User: How can a binder hold a surface where nonpolar side chains lie among hydroxyls, backbone groups and charges? Covering the nonpolar parts is favorable, but polar groups taken from water need new partners. The target is a glutathione S-transferase from Litoreibacter, and the binder is a nanobody.

Target sequence: MEWRLPAFKGLRYTGEMYEIYSVDHSLYCAKLRLALRTKGVAWRDIPPTSDYLARVPTGNLPALVDGDLTLTDSEAIAEYLEEKHPSPAMLPTGLIPRAKCRELSRFHDTRLEPALRLLFSNVDPATRSGSEVEEAHAGITKRLTALSALLDQSPLPRDRLWLCDCGLIVTLEWLNIMERHSVLPALHWSGTVRSYRAQMATLPDVTQELTSYRPHMYEWMQSKGAVERKP

Starting nanobody: QWQLVESGGGLVQAGGSLRLSCTASGFDSSFQGFGWYRQTAGNEREWVAFITRRGETYYADSVKGRFTISRDNAKNTVYLQMNSLKPEDTAVYYCATLYYPGHVIYRYWGQGTPVTVSS

A model of the two together, with the target as the first chain:
Amino acid sequence: MEWRLPAFKGLRYTGEMYEIYSVDHSLYCAKLRLALRTKGVAWRDIPPTSDYLARVPTGNLPALVDGDLTLTDSEAIAEYLEEKHPSPAMLPTGLIPRAKCRELSRFHDTRLEPALRLLFSNVDPATRSGSEVEEAHAGITKRLTALSALLDQSPLPRDRLWLCDCGLIVTLEWLNIMERHSVLPALHWSGTVRSYRAQMATLPDVTQELTSYRPHMYEWMQSKGAVERKP
Amino acid sequence: QWQLVESGGGLVQAGGSLRLSCTASGFDSSFQGFGWYRQTAGNEREWVAFITRRGETYYADSVKGRFTISRDNAKNTVYLQMNSLKPEDTAVYYCATLYYPGHVIYRYWGQGTPVTVSS
């Protein structure tokens, strides 16, 4: 029988309170919040203020503050949290499962999300570039096909959240929202990717994040002039 | 495609008040916050006040209790109410925004509005 300490929620809070520079609709801030929820650490979101670019000259979001440390890049921050708080783990044990988790996490940040990024400047129908949307659609289609193959090969269980899932979940939600606002032509969603989204949606940390985050995604779309299409 | 335009500067006697305005020509959720800065000749711009997208306000110590920053989203306008003005408040006042188009934060400036406080 595994023995657990009684659940006293304050134990984790009394040890650490992180400050995270964030913007409500930022994709990579949502990725980081999923990692923070998985770790069960306390944090508060702080808005970028007048001194942000002095602290973070590159202007990147999110940025974590831990005492004298200011750290940018959501993946670097997540790896930092993994080392500082080894349990609950965001990376599996074993050489191969760890490598495959990191591979998929890097695929998200370096291949999939950059293909989506072209759409953010194209959500207003009045200024939308047909050629940029066409380029984004082709790139996203290619990356969703690759994602399907990577998920089929993945040794990772889907009954919990890993580092690689944090960005994927958020990006797939953005792609769904873009589709629902007719920003691009319909995407092909493989059975594998549909099943992955459905499985991840049952996890409490994902439900909590998307419930909090999704209103900001819609607000951002609407502020840019996008209109949700309904049958 | 959008601009920041300041107005409301001028000449005022010490102890008087002025209200500065900063209007954005387009206003959406990419604007993460607005600041007021001021500059005297030969010096760096000095931060004065900041209001976040959520409405949280911050002030430099030199103006706390005398200046109030606020925003009117319906008019795409940010205000700086300056009360109990001192000759030391004489400067060109600049509006600035933190703008987040989806990847990094940028800072953009208005053209400035001069304020002179006479004794």

Reply: It takes a match in both shape and chemistry. Every structure and binding outcome discussed here is computed rather than measured. Residues are numbered sequentially along each chain, with no antibody numbering scheme. Each trial makes substitutions in the parent, meaning the best binder so far, and is judged against it.

User: The first trial is T52→M in CDR2, where the threonine rests against the target's P47. Does it weaken the interaction?

Reply: Yes, the predicted interaction is far weaker, and the variant has no reliable placement on the target. Methionine is longer and more flexible than threonine and may not fit beside that proline. T52 stays.

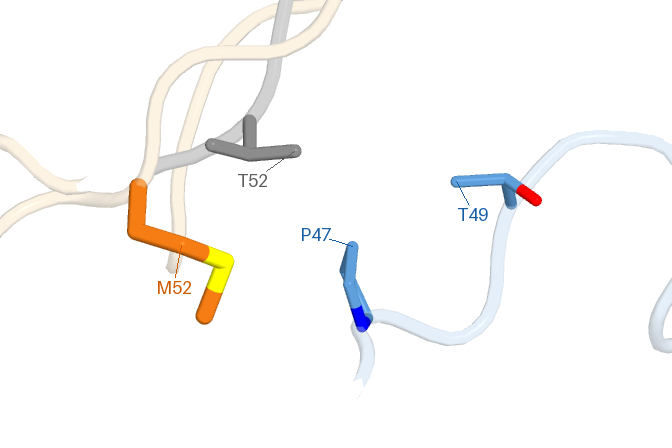
T52→M near the target's P47 and T49, with the old side chain gray, the new one orange and target residues blue. Throughout, dashed lines are the polar contacts of just the one model drawn; a bond that most other predictions lack is treated as absent in the text.

User: F50, also in CDR2, lies against the target's T49 and S50. Is F50→L an upgrade?

Reply: No, it is a large predicted downgrade, and the binding mode becomes uncertain. Leucine is still nonpolar, so the broad, flat ring is probably what suits this target loop.

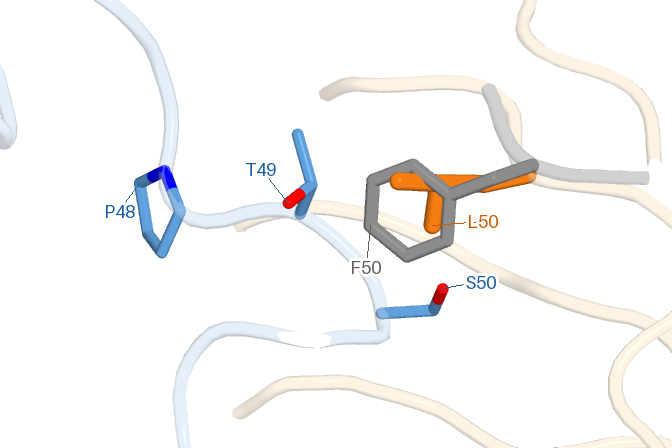
F50→L beside the target's P48, T49 and S50.

User: Q32 in CDR1 touches the target's V23. After Q32→Y, how does the binder compare with the parent?

Reply: It is predicted to bind far worse, with no dependable pose from which to read contacts. A rigid ring may be too bulky for a space that flexible glutamine can fit.

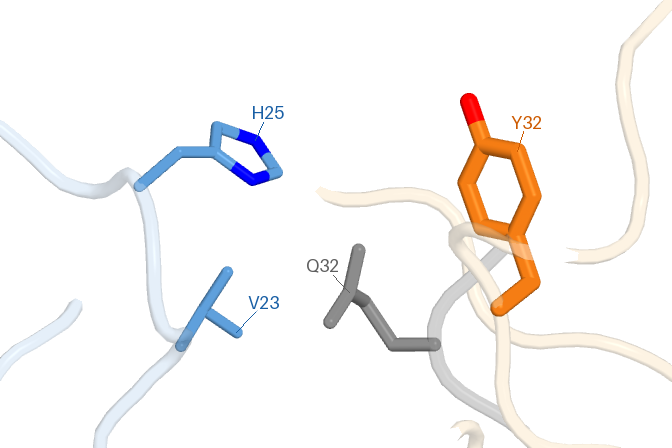
Q32→Y overlaid on the parent's pose, with the target's V23 and H25.

User: I105 in CDR3 nestles among the target's P48, Y52, L53 and L61, and makes a backbone-to-backbone hydrogen bond with its G59. Does I105→Q weaken the interaction?

Reply: Yes, modelled binding weakens greatly, and no convincing complex emerges. A polar amide in this largely nonpolar pocket would probably lose its water without finding replacement partners.

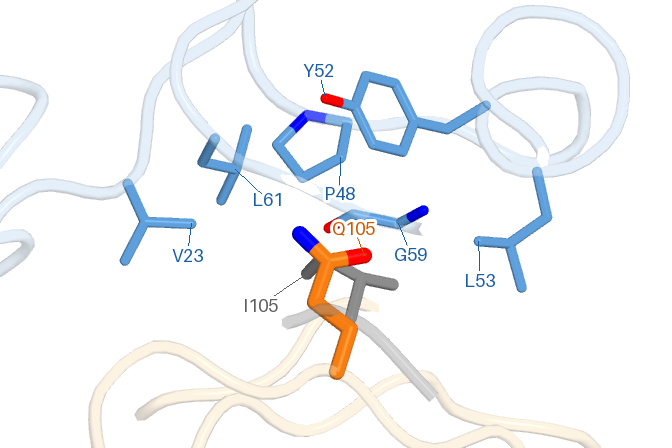
I105→Q overlaid on the parent's pose, among the target's P48, Y52, L53 and L61.

User: Y100 in CDR3 contacts the target's V23, H25, S26 and L61, and hydrogen-bonds to that serine. Is Y100→R an upgrade?

Reply: No, the prediction is a steep downgrade, with the binder's position unresolved. Tyrosine offers a ring for packing and a hydroxyl for hydrogen bonding, which a flexible, charged arginine probably cannot reproduce here.

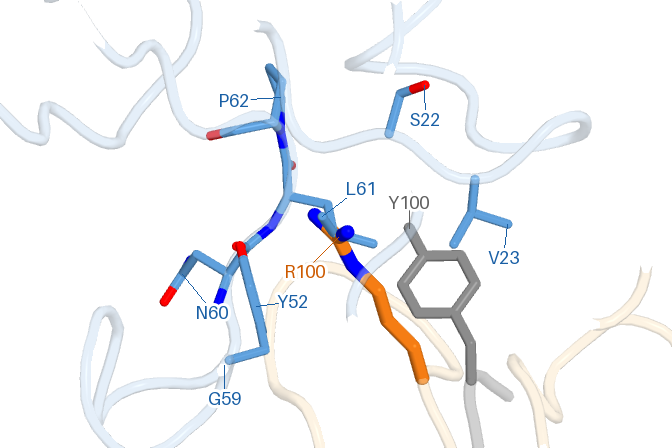
Y100→R overlaid on the parent's pose, near the target's V23, Y52, N60 and L61.

User: Back at the binder's Q32, next to the target's V23, how does Q32→W compare with the parent?

Reply: Binding is expected to be far worse, and again there is no trustworthy pose. Tryptophan and tyrosine fare alike, which supports the inference that large rings do not fit here.

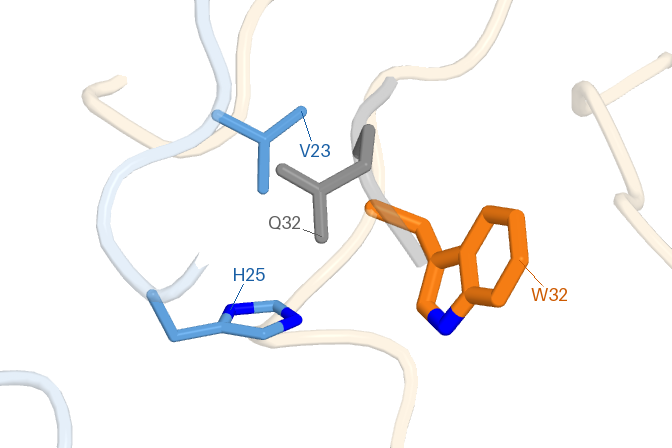
Q32→W overlaid on the parent's pose, with the target's V23 and H25.

User: L98 in CDR3 leans on the target's P48 and T49. Does L98→S loosen the binder's hold?

Reply: Yes, the computed hold is much weaker, and the complex is poorly defined. Small, polar serine probably leaves bare the loop surface that leucine covers.

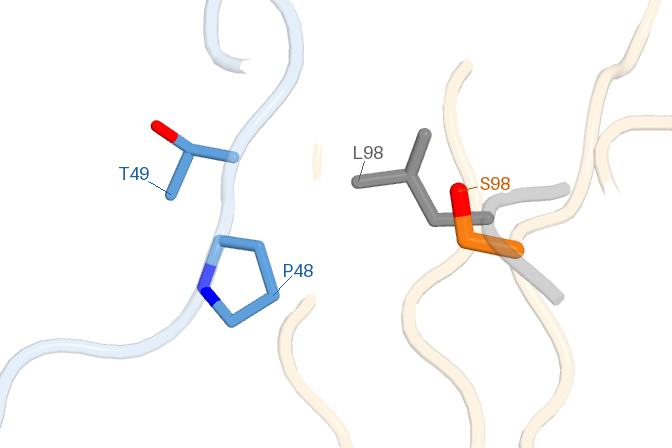
L98→S overlaid on the parent's pose, beside the target's P48 and T49.

User: The next trial pairs Q32→Y with I105→L. The glutamine touches the target's V23, and the isoleucine occupies the pocket around its Y52 and L61. Is the pair an upgrade?

Reply: No, it is a large predicted downgrade, without a reliable pose. Q32→Y has that effect by itself, so this says little about leucine at 105. The starting design remains the parent.

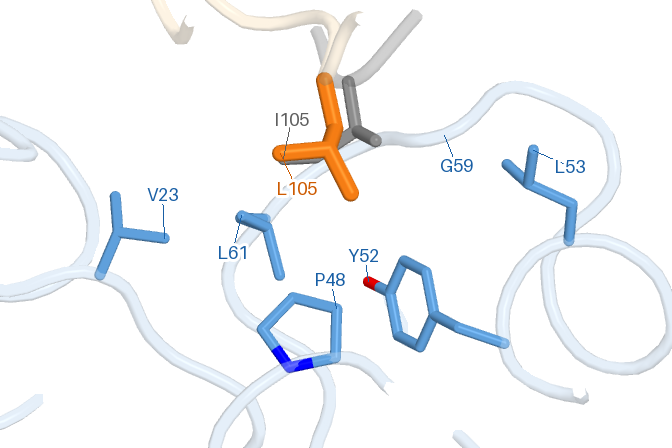
I105→L among the target's P48, Y52, L53, G59 and L61.

User: Y100→D replaces the binder's ring beside the target's V23, H25, S26 and L61. How does that compare with the parent?

Reply: It binds far worse in the prediction, which cannot place it with confidence. Aspartate is short and costly to bury. With both charges faring poorly, the position seems to need tyrosine's size or uncharged surface.

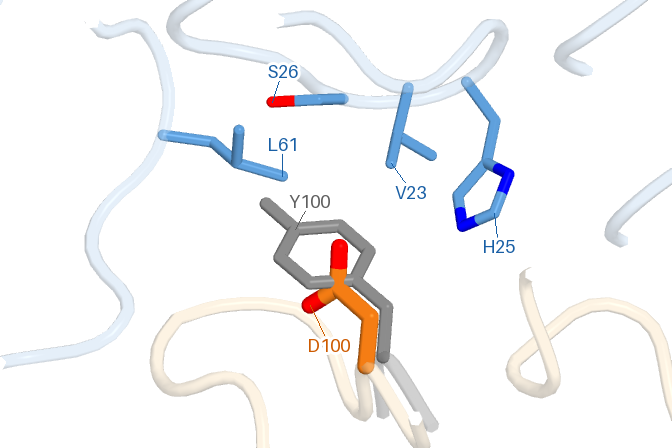
Y100→D overlaid on the parent's pose, with the target's V23, H25, S26 and L61.

User: R54 in CDR2 forms a salt bridge with the target's D24. Does R54→I weaken the interaction?

Reply: No, the predicted interaction is essentially unaffected. Isoleucine finds no lasting partner, and the binder's S29 also loses its packing against the target's W220. The bridge may be worth little, as is common when water competes for the charges. With no gain, the parent keeps R54.

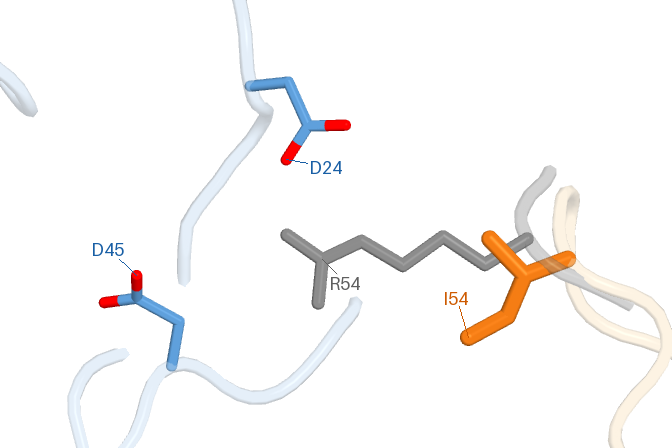
R54→I near the target's D24 and D45.

User: Now P101→E and I105→L come together in CDR3. The proline has no stable target contact, while the isoleucine touches the target's P48, Y52, L53 and L61. Is this an upgrade?

Reply: Yes, it is a large predicted upgrade, and both substitutions enter the new parent. E101 has no stable target contact either. L105 keeps the target's P48, Y52 and L61 and the backbone bond to G59, while the target's L53 now meets the binder's L98 instead. The binder's Y99 gains a hydrogen bond to the target's K224, and its H103 settles against the target's Y28.

Removing proline's backbone constraint, changing the branching at 105, or both may let CDR3 seat better. Neither substitution is tested alone, so neither can take the credit.

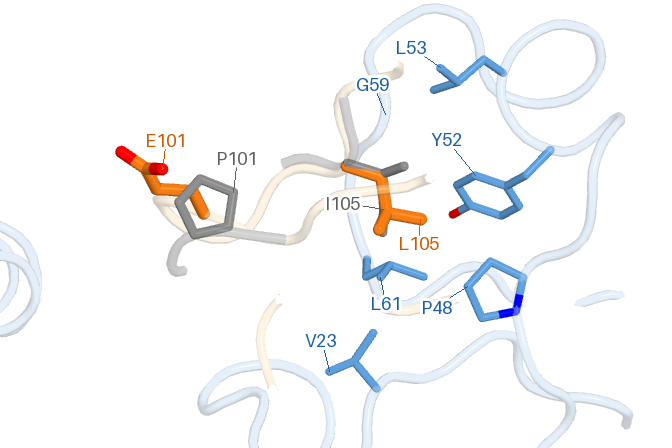
P101→E and I105→L, with the target's P48, Y52, L53, G59 and L61.

User: D28 in CDR1 sits against the target's S223 and K224, forming a salt bridge with the lysine. After D28→H, how does the binder compare with the new parent?

Reply: It is predicted to bind worse. H28 makes no persistent contact, the binder's S29 loses its packing with the target's W220 and its backbone bond to S223, and the binder's Y99 lets go of K224. The negative charge probably anchors this region to the target helix, which a mostly neutral histidine cannot do.

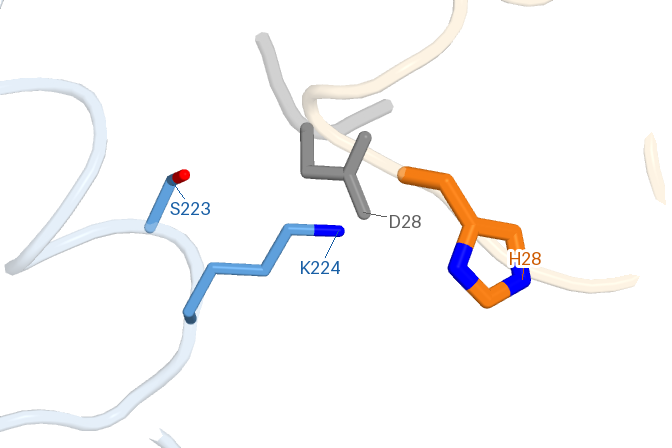
D28→H beside the target's S223 and K224.

User: Q32 still touches the target's V23 in this parent. Does Q32→Y weaken the interaction here?

Reply: Yes, the modelled interaction weakens sharply, and the binder shifts position. Y32 only grazes the target's K224. The binder's F31 moves against the target's Q222 and S223, while its D28 loses both packing and salt bridge. The ring seems to fit only by displacing the binder.

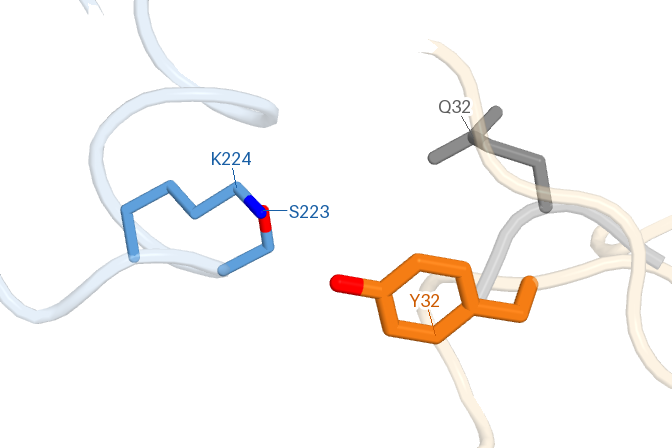
Q32→Y with the parent overlaid on the variant's pose, near the target's S223 and K224.

User: Is D28→T an upgrade? It replaces the aspartate that meets the target's S223 and K224.

Reply: No, it is a predicted downgrade. T28 holds no steady contact, the binder's S29 loses the same contacts as with histidine, and its R53 loses a salt bridge to the target's E219. Threonine is close to aspartate in size, so lost charge is the likelier explanation for both results.

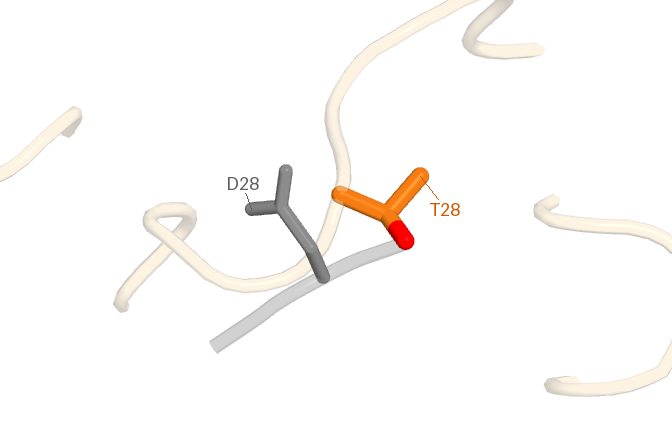
A close-up of D28→T in the binder.

User: Next come S29→M and R107→Q. S29 in CDR1 touches the target's W220 and hydrogen-bonds to its S223. R107 in CDR3 bonds to the backbone of the target's S50 and rests on its L53. How does the variant compare with the parent?

Reply: Its computed binding is far worse, with no well-defined complex. Methionine may crowd the helix, or the shorter glutamine may fail to reach the loop, but their effects cannot be separated. Neither is kept.

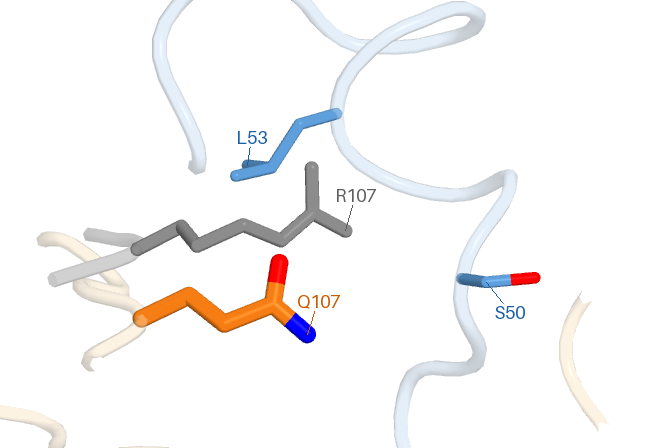
R107→Q near the target's S50 and L53.

User: Y58 in CDR2 lies against the target's T49. Does Y58→S weaken the interaction?

Reply: No, the predicted interaction tightens, and this variant becomes the parent. S58 has no lasting target contact. The binder's framework residue W47 also loses a hydrogen bond to the target's S50, and its L98 loses touch with T49. These losses do not explain the improvement.

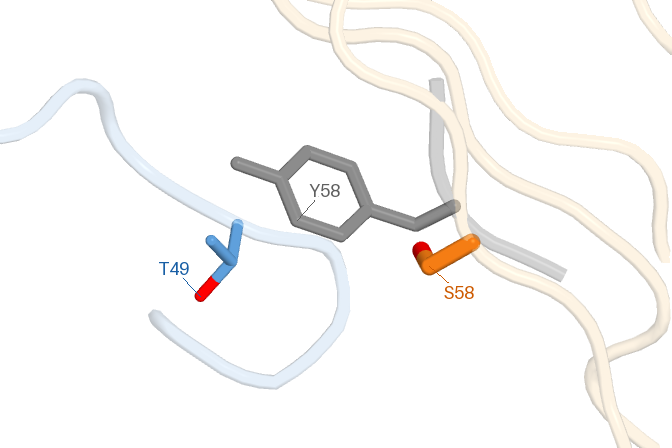
Y58→S beside the target's T49.

User: S30 in CDR1 and Y99 in CDR3 both hydrogen-bond to the target's K224. Is S30→G with Y99→F an upgrade?

Reply: No, it is a predicted downgrade, so the parent stands. G30 makes no stable contact, F99 only brushes the lysine, and the binder's D28 stops packing against the target's S223. Losing both hydroxyls probably leaves the lysine short of partners, though glycine may also loosen CDR1. Each substitution's share is unknown.

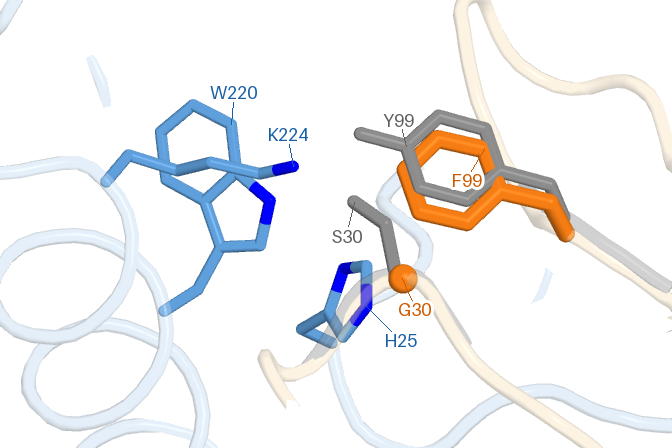
S30→G and Y99→F, with the target's H25, W220 and K224.

User: Which design is best overall?

Reply: The one carrying Y58→S, P101→E and I105→L. It is predicted to bind far better than the start, with a confidently modelled interface.

Its sequence is: QWQLVESGGGLVQAGGSLRLSCTASGFDSSFQGFGWYRQTAGNEREWVAFITRRGETSYADSVKGRFTISRDNAKNTVYLQMNSLKPEDTAVYYCATLYYEGHVLYRYWGQGTPVTVSS

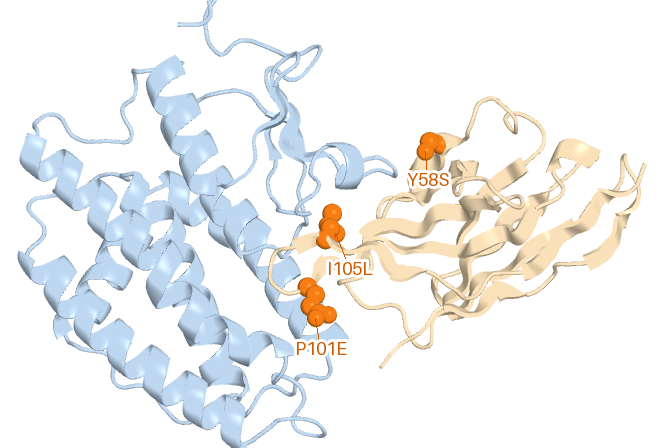
The whole final complex, with the target pale blue, the binder pale orange and the side chains of S58, E101 and L105 as orange spheres.

User: What does this target want from a binder?

Reply: The predictions favor close, mostly nonpolar packing along the target's stretch from P47 to L61. The binder supplies an aromatic F50, a compact T52, and aliphatic side chains at 98 and 105. Beside them, the binder's Y100 covers the target's V23 and H25 and hydrogen-bonds to its S26. L105 is favored together with E101, and in the best design the binder's H103 reaches the target's Y28, E113 and R117.

At the target's K224, the predictions favor polar partners: a negative charge at binder position 28 and hydroxyls at 30 and 99, the latter tested only as a pair. The binder's S29 and R107 are likewise worth keeping on joint evidence. Some contacts appear dispensable, since binder position 54 tolerates isoleucine and 58 does better with serine than tyrosine.

In the binder, the predictions argue against large rings at 32, methionine at 52, leucine at 50, polar replacements at 98 or 105, either charge at 100, and loss of the charge at 28.